Biochemist: The target is an antitoxin Xre/MbcA/ParS-like toxin-binding domain-containing protein, and the binder is a nanobody.

Target sequence: MAWTLTVDRVIAPRDAASLRDPLPLLERLQRAFGQRAVSRLLDVGAGTVANWMSGKRSMSAPMIKRVIDLHDVFSRALQIYEPQVVVDWLLGNDRYLDGRRPIDVLVLEGAGPLVEALDGHASLGYP

Starting nanobody: DVQLVESGGGLVQPGGSLRLSCAASESLSEDSPVAWYRQGPGEQRELVAVIYHGGIIRYADSVKGRFTISRDNAKNMVYLLMSNLRPEDTAVYYCNRGKNSPWGQGTQVTVSS

Predicted starting complex, target first:
């Protein structure tokens, strides 16, 4: 088994804290993972993401929080995994989460359990 | 969006029981996770219980062993059976499909002697 940590994919805590506007965070997610993956993770159409980025539509408060939470999880996960592995993990089932989908846990319980799962992955060297 | 409406709250003595209901405007049998949250006076809203796809259930430590979440897909209902209630369980209770979904009005539970 192999793993790769790329420092260039780590989003610094100051950048996350200073970027309360969700659009810069969404742009970073899109650059790292592509619009298609971001649309799947946010469960919206590809046109919706584009309309948010262009300013033609505003994001709802729940969606803003989801983008912020997702960005935080990605910042941590990219210390361990390549972007595609992170996407596959979020949309798949995680044994450390008792078979739950990480994306569902993020939405319902918040980022904490995912951070704990990622700590477990780092100890075992795989998702 | 599926609208969720809470009901079943009320005034109850310590040690008592209540069953809260979460009614959906359309089917929840499409395997959407549903959670119960509560917010006490001057407190932040906190997770109480959640039921995931496949029937996987999680509880907050403060209610584990006393509360039971369940789902009736035929009736589009999710329930929270609360037993052995304590004054600290006093709160407005909300059901929701996630922290980022619109909140309902909630249902007040008051545990008082």
């Amino acid at each position: 088994m192999a793993w790769t940590l790329t420092v260039d994919r780590v989003i610094a805590p100051r950048d996350a804290a200073s970027l309360r506007d969700p659009l810069p965070l969404l742009e970073r997610l899109q650059r790292a993972f592509g619009q298609r993956a971001v649309s799947r993770l946010l469960d919206v159409g590809a046109g919706t993401v584009a309309n948010w980025m262009s300013g033609k539509r505003s994001m709802s408060a729940p969606m803003i929080k989801r983008v912020i939470d997702l960005h935080d999880v990605f910042s941590r996960a990219l210390q361990i995994y390549e972007p595609q592995v992170v996407v596959d993990w979020l949309l798949g089932n995680d044994r450390y989460l008792d078979g739950r989908r990480p994306i569902d846990v993020l939405v319902l319980e918040g980022a904490g359990p995912l951070v704990e799962a990622l700590d477990g992955h780092a100890s075992l060297g795989y998702p | 969006d599926v609208q969720l409406v809470e009901s079943g709250g009320g005034l109850v003595q310590p040690g008592g029981s209540l069953r809260l209901s979460c009614a959906a405007s359309e089917s929840l049998s499409e395997d959407s996770p549903v959670a119960w949250y509560r917010q006490g006076p001057g407190e932040q809203r906190e997770l109480v219980a959640v039921i995931y796809h496949g029937g996987i259930i999680r509880y907050a430590d403060s209610v584990k062993g006393r509360f039971t979440i369940s789902r009736d897909n035929a009736k589009n209902m999710v329930y929270l059976l609360m037993s052995n209630l304590r004054p600290e369980d006093t709160a407005v209770y909300y059901c929701n499909r996630g922290k980022n979904s619109p909140w309902g009005q909630g249902t007040q539970v008051t545990v008082s002697s």

How does it sit?

Structural biologist: All structures and binding effects here are computed, not measured. Numbering runs sequentially along each chain, without an antibody scheme. The nanobody's Pro33, Val50 and Tyr52 surround Leu108 on a target helix. Its Tyr37, Tyr52 and Lys99 hydrogen-bond to that helix, Ile56 and Arg58 lie against the preceding loop, and Asn100 reaches the target's Pro62 and Arg66 on another helix.

Biochemist: How does Y52F, in CDR2, change binding?

Structural biologist: It erodes predicted binding. Tyr52 lies against the target's Arg100, Asp104, Val105 and Leu108 and hydrogen-bonds to Glu109. Phenylalanine keeps the ring but yields no reliable pose, suggesting that the hydroxyl matters.

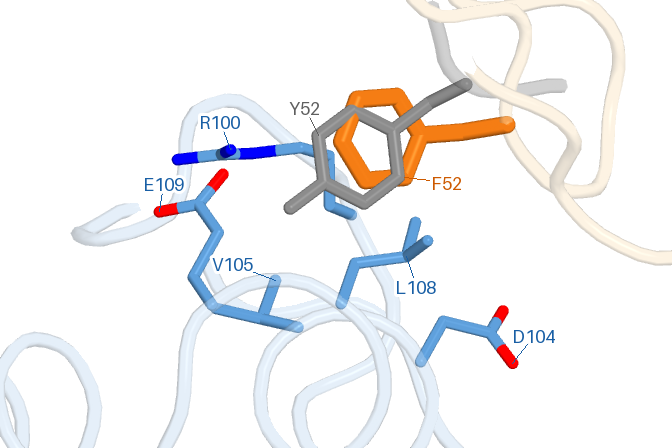
Y52F by the target's Arg100, Asp104, Val105, Leu108 and Glu109, with the old side chain gray, the new one orange and target residues blue. Only one of the repeated predictions is pictured each time, with dashes for its possible hydrogen bonds; the text counts only contacts that most of the models share.

Biochemist: Does R97I, in CDR3, make a better or worse binder?

Structural biologist: A better one, as predicted, and it becomes the baseline. Arg97 only grazes the target's Val107 and Leu108, and isoleucine makes no consistent contact. The pose shifts, costing Lys99 its backbone hydrogen bond to the target's Val107 and Asn100 its packing against Pro62 and Arg66. These contacts don't explain the gain.

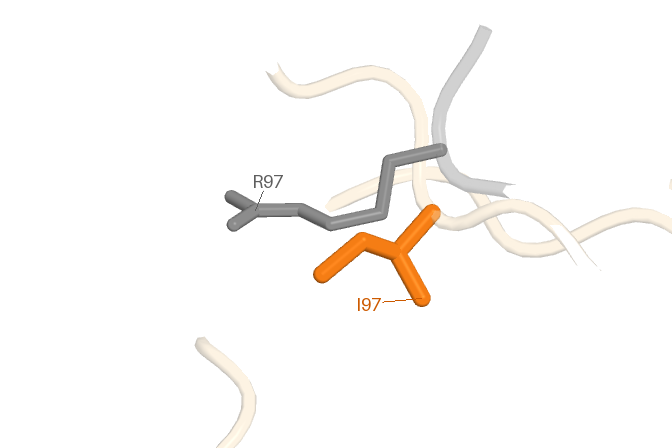
R97I, with the old binder laid onto the new pose and no target residue close enough to draw.

Biochemist: Does Y52W sacrifice binding strength?

Structural biologist: Yes, predicted strength falls sharply. Tyr52's contacts along the target helix, including its bond to Glu109, give way to no dependable pose. Tryptophan is bulkier and places its hydrogen-bond donor differently, which may not suit this spot.

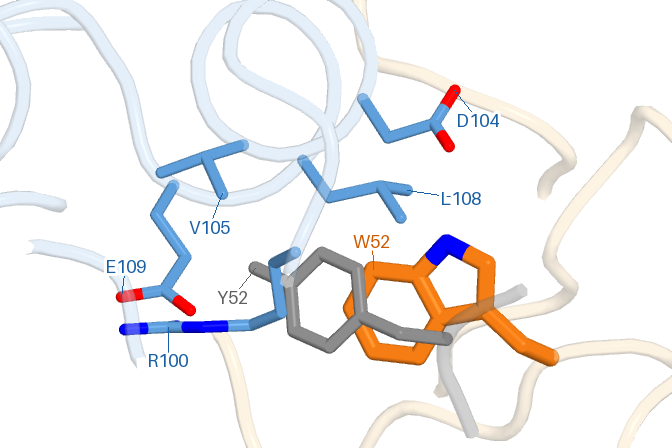
Y52W on the earlier design's pose, by the target's Arg100, Asp104, Val105, Leu108 and Glu109.

Biochemist: Would N100Y, in CDR3, bind better or worse than the baseline?

Structural biologist: Better, in the model, so it joins R97I. In the baseline, Asn100 touches only the target's Met63. The pose shifts, and tyrosine packs against Lys65, Arg66, Asp69 and Val107, hydrogen-bonding to Asp69. Its ring plausibly suits the long lysine and arginine side chains. The binder's Val50 also regains the target's Leu108, while Lys99 packs against Val107 and recovers its backbone bond there.

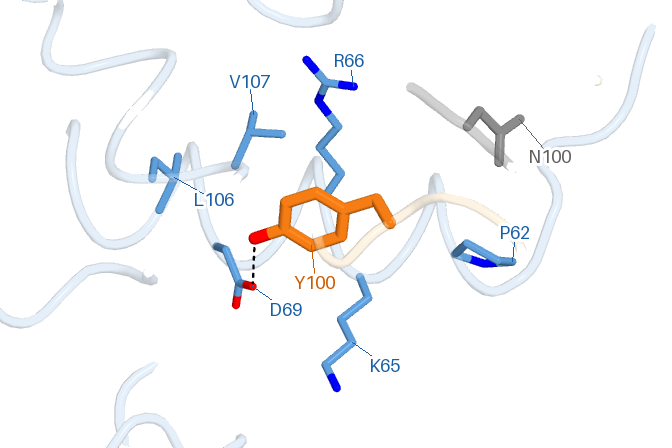
N100Y, with the old binder on the new pose, by the target's Pro62, Lys65, Arg66, Asp69, Leu106 and Val107.

Biochemist: What does Y52W do on this baseline?

Structural biologist: It greatly weakens predicted binding. Tyr52 still occupies its place between the target's Arg100 and Glu109, and tryptophan again leaves the placement uncertain. Tyr100 apparently cannot compensate.

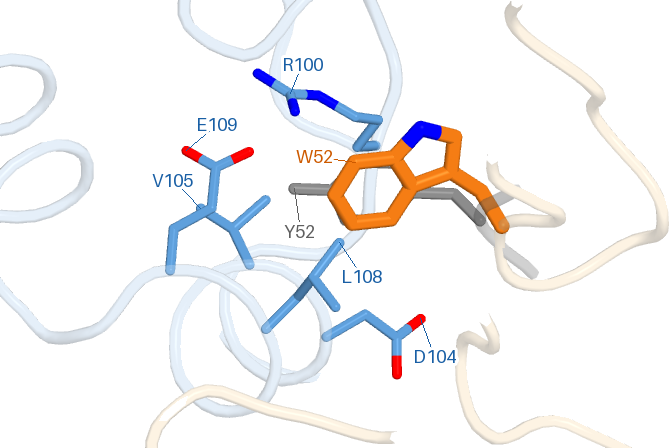
Y52W by the target's Arg100, Asp104, Val105, Leu108 and Glu109.

Biochemist: And is Y52F a better or worse binder here?

Structural biologist: A far worse one, by prediction, with no convincing pose. Phenylalanine could supply similar packing but not the hydrogen bond to the target's Glu109, which points again to the hydroxyl.

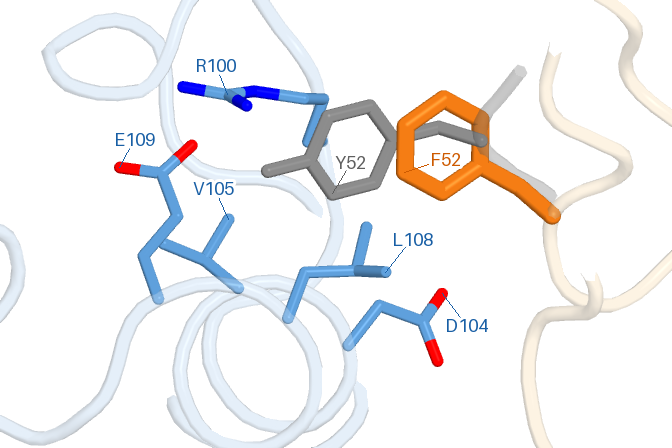
Y52F by the target's Arg100, Asp104, Val105, Leu108 and Glu109.

Biochemist: Does A35F, at the end of CDR1, cost binding strength?

Structural biologist: Yes, the predicted loss is large. Ala35 just brushes the target's Leu108, and with phenylalanine no clear pose emerges. The ring probably crowds the space that Leu108 occupies.

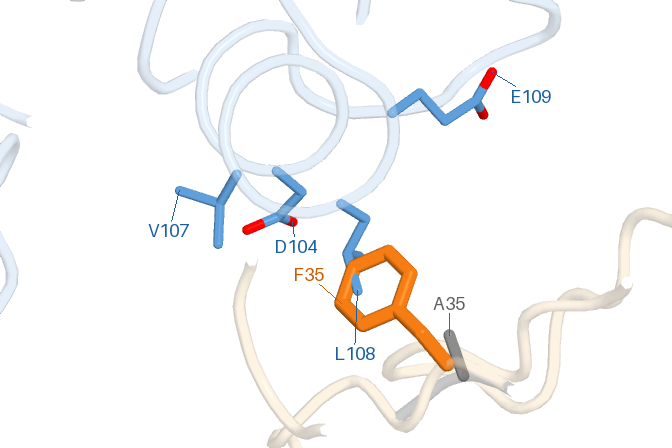
A35F on the earlier design's pose, by the target's Asp104, Val107, Leu108 and Glu109.

Biochemist: Would H53D, in CDR2, bind better or worse than the baseline?

Structural biologist: Far worse, as computed. His53 makes only glancing contact with the target's Arg101 and Asp104, yet aspartate leaves no trustworthy pose. Repulsion from Asp104 may outweigh any attraction to Arg101.

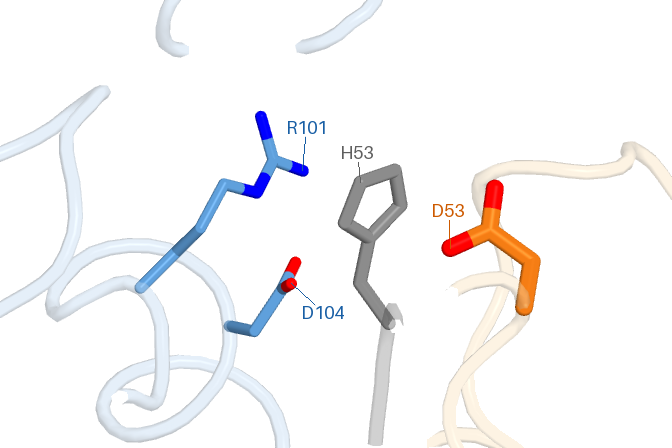
H53D by the target's Arg101 and Asp104.

Biochemist: How does Y100Q change binding?

Structural biologist: It erodes predicted binding severely. Tyrosine's contacts with the target's Lys65, Arg66, Asp69 and Val107 vanish, and glutamine touches only Met63, as asparagine did. The binder's Val50 and Lys99 also lose hold of Leu108 and Val107 on the target. An amide seems unable to replace the ring and its hydroxyl.

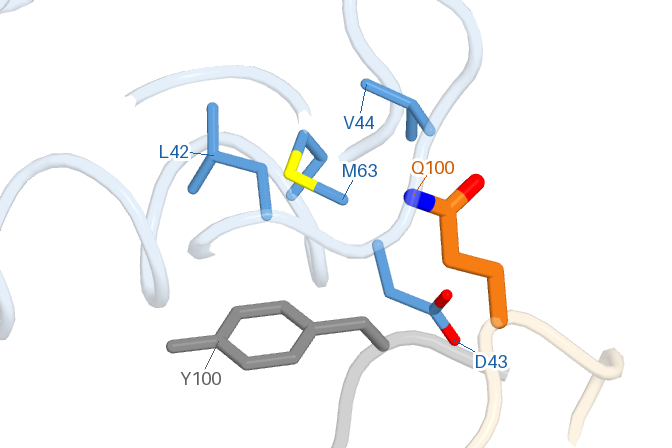
Y100Q, with the old binder on the new pose, by the target's Leu42, Asp43, Val44 and Met63.

Biochemist: Does I56V, in CDR2, make a better or worse binder?

Structural biologist: A worse one, in the model. Ile56 rests on the target's loop at Gly99 and Arg100, whereas valine, one carbon smaller, keeps no lasting contact. The binder's His53 picks up the target's Arg101, but Lys99 loses its packing on Val107. Isoleucine's extra reach probably matters.

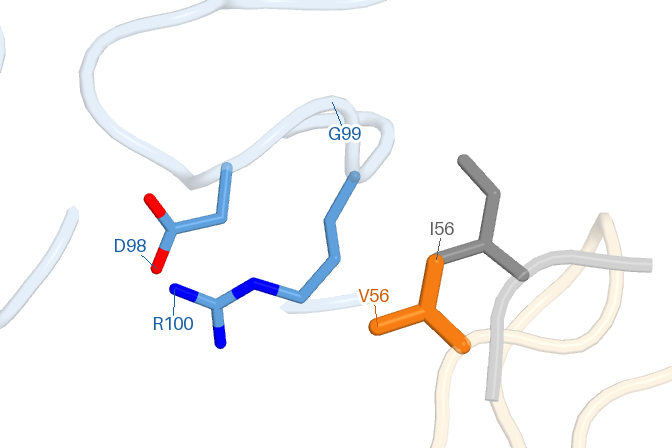
I56V by the target's Asp98, Gly99 and Arg100.

Biochemist: Does P33D, in CDR1, sacrifice binding strength?

Structural biologist: Yes, heavily, according to the prediction. Pro33 sits against the target's Asp104 and Leu108, and the aspartate variant finds no settled pose. A carboxylate is probably unwelcome between another acid and a hydrophobic side chain.

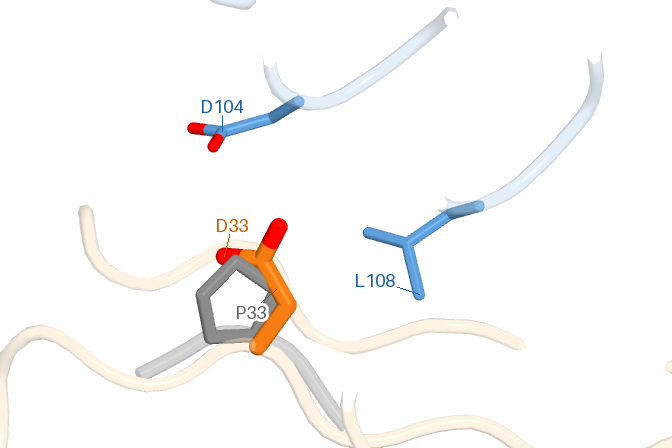
P33D on the earlier design's pose, by the target's Asp104 and Leu108.

Biochemist: Would R58Y, in CDR2, bind better or worse than the baseline?

Structural biologist: It is expected to bind far worse. In the baseline, Arg58 forms salt bridges with the target's Asp98 and Glu109, despite lying near the positive Arg100. Tyrosine packs against Asp98 and Arg100 but offers no charge.

Elsewhere, the binder's Tyr37 loses its hydrogen bond to the target's Leu108 backbone, Leu47 leaves Glu109, and Tyr52 leaves Val105. Its Ala35 and Lys99 gain contacts with Leu108, but its Asp31 approaches the target's like-charged Asp43. The salt bridges may help hold the whole interface in register.

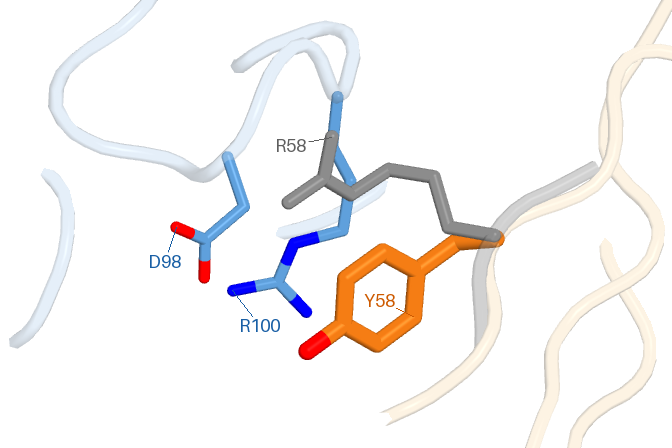
R58Y, with the old binder on the new pose, by the target's Asp98 and Arg100.

Biochemist: What does P33L do to binding?

Structural biologist: It lowers predicted binding. Leucine keeps proline's contacts with the target's Asp104 and Leu108. However, the binder's Tyr52 loses Val105 and Glu109, hydrogen-bonding to the target's Arg100 instead, while His53 gains Arg101. Leucine seems to suit the site better than aspartate does, but its bulk may disturb Tyr52.

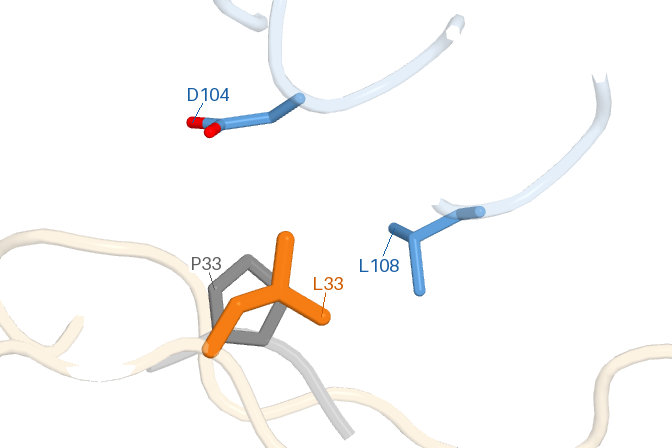
P33L by the target's Asp104 and Leu108.

Biochemist: Is K99L, in CDR3, a better or worse binder?

Structural biologist: A much worse one, as modelled. Lys99 packs against the target's Val107 and shares a backbone hydrogen bond with it. Leucine could in principle make that bond too, yet gives no credible pose. A long, positive side chain may matter near the target's acidic residues.

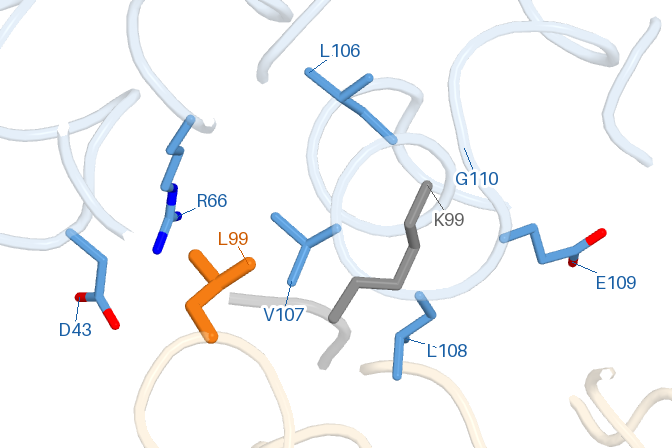
K99L on the earlier design's pose, by the target's Asp43, Arg66 and Leu106 through Gly110.

Biochemist: Does G98Y, in CDR3, cost binding strength?

Structural biologist: Yes, the computed drop is steep. The binder's Gly98 only skims the target's Val107 and Leu108. Tyrosine reaches Ile103 and Asp104, but the neighboring Lys99 and Tyr100 both stop packing against Val107. Glycine's small size or flexibility probably lets this loop lie close.

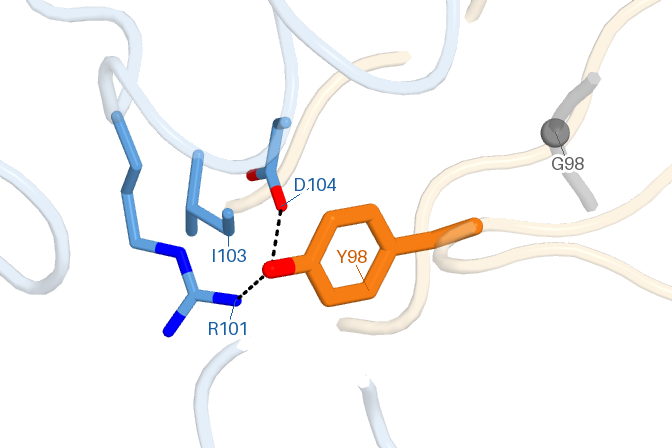
G98Y, with the old binder on the new pose, by the target's Arg101, Ile103 and Asp104.

Biochemist: Would Y52D bind better or worse than the baseline?

Structural biologist: Far worse, by prediction, with no well-defined pose. Aspartate removes the ring that covers the target's Val105 and Leu108 and puts negative charge near Asp104 and Glu109. All three replacements suggest that both tyrosine's shape and its hydroxyl count.

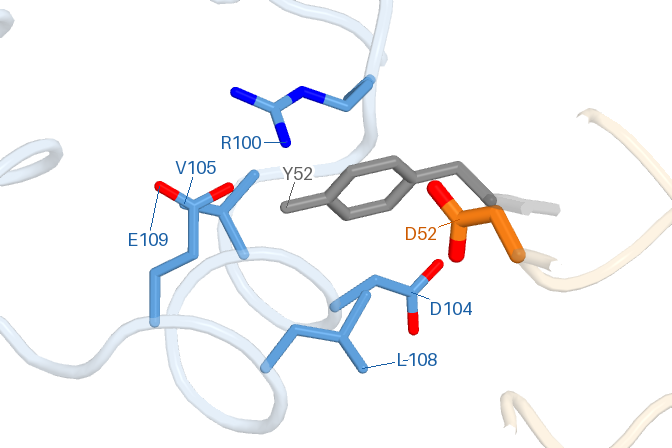
Y52D by the target's Arg100, Asp104, Val105, Leu108 and Glu109.

Biochemist: How does K99R change binding?

Structural biologist: It boosts predicted binding and is kept. Arginine retains lysine's backbone bond to the target's Val107, while its packing moves from Val107 to Leu108 and Glu109. It adds a salt bridge with Asp69 and a hydrogen bond to the Leu106 backbone. Its broad guanidinium group can plausibly serve both partners at once, which leucine could not do.

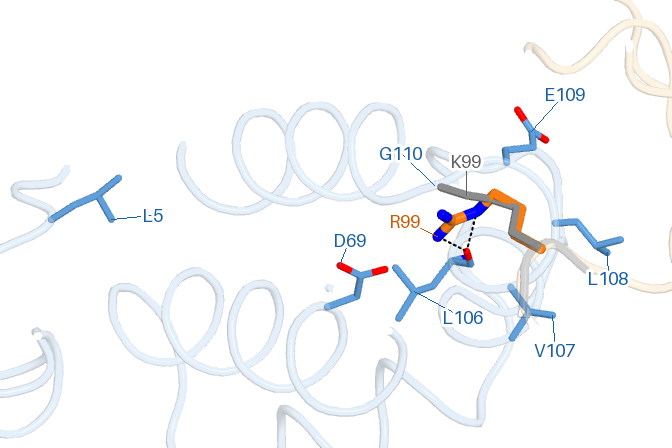
K99R by the target's Leu5, Asp69 and Leu106 through Gly110.

Biochemist: Which design is best overall?

Structural biologist: The one carrying the substitutions R97I, N100Y and K99R. It is predicted to bind far better than the start, though its modelled interface is only moderately certain.

Final nanobody: DVQLVESGGGLVQPGGSLRLSCAASESLSEDSPVAWYRQGPGEQRELVAVIYHGGIIRYADSVKGRFTISRDNAKNMVYLLMSNLRPEDTAVYYCNIGRYSPWGQGTQVTVSS

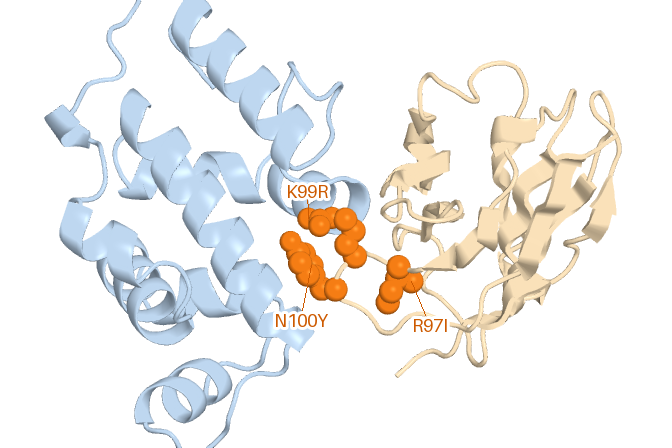
The final complex, with the target pale blue, the binder pale orange and side chains that differ from the start as orange spheres.

Biochemist: So what does this target want from a binder?

Structural biologist: The predictions favor a close fit around the target's Leu108, with the binder's Pro33 and Val50 packing against it and Tyr37 bonding to its backbone. They favor tyrosine at binder position 52, covering that helix and hydrogen-bonding to Glu109. At the target's loop, they prefer isoleucine at binder position 56 for reach and arginine at 58 to pair with Asp98.

In CDR3, they favor arginine at 99 and tyrosine at 100, both linking the target's Asp69 to the helix bearing Val107. Isoleucine is preferred over arginine at 97, for unclear reasons.

They argue against extra bulk at binder positions 33, 35 and 98, aspartate at 33, 52 or 53 near the target's Asp104, other aromatics at 52, small amides at 100, and losing the positive charge at 58 or 99.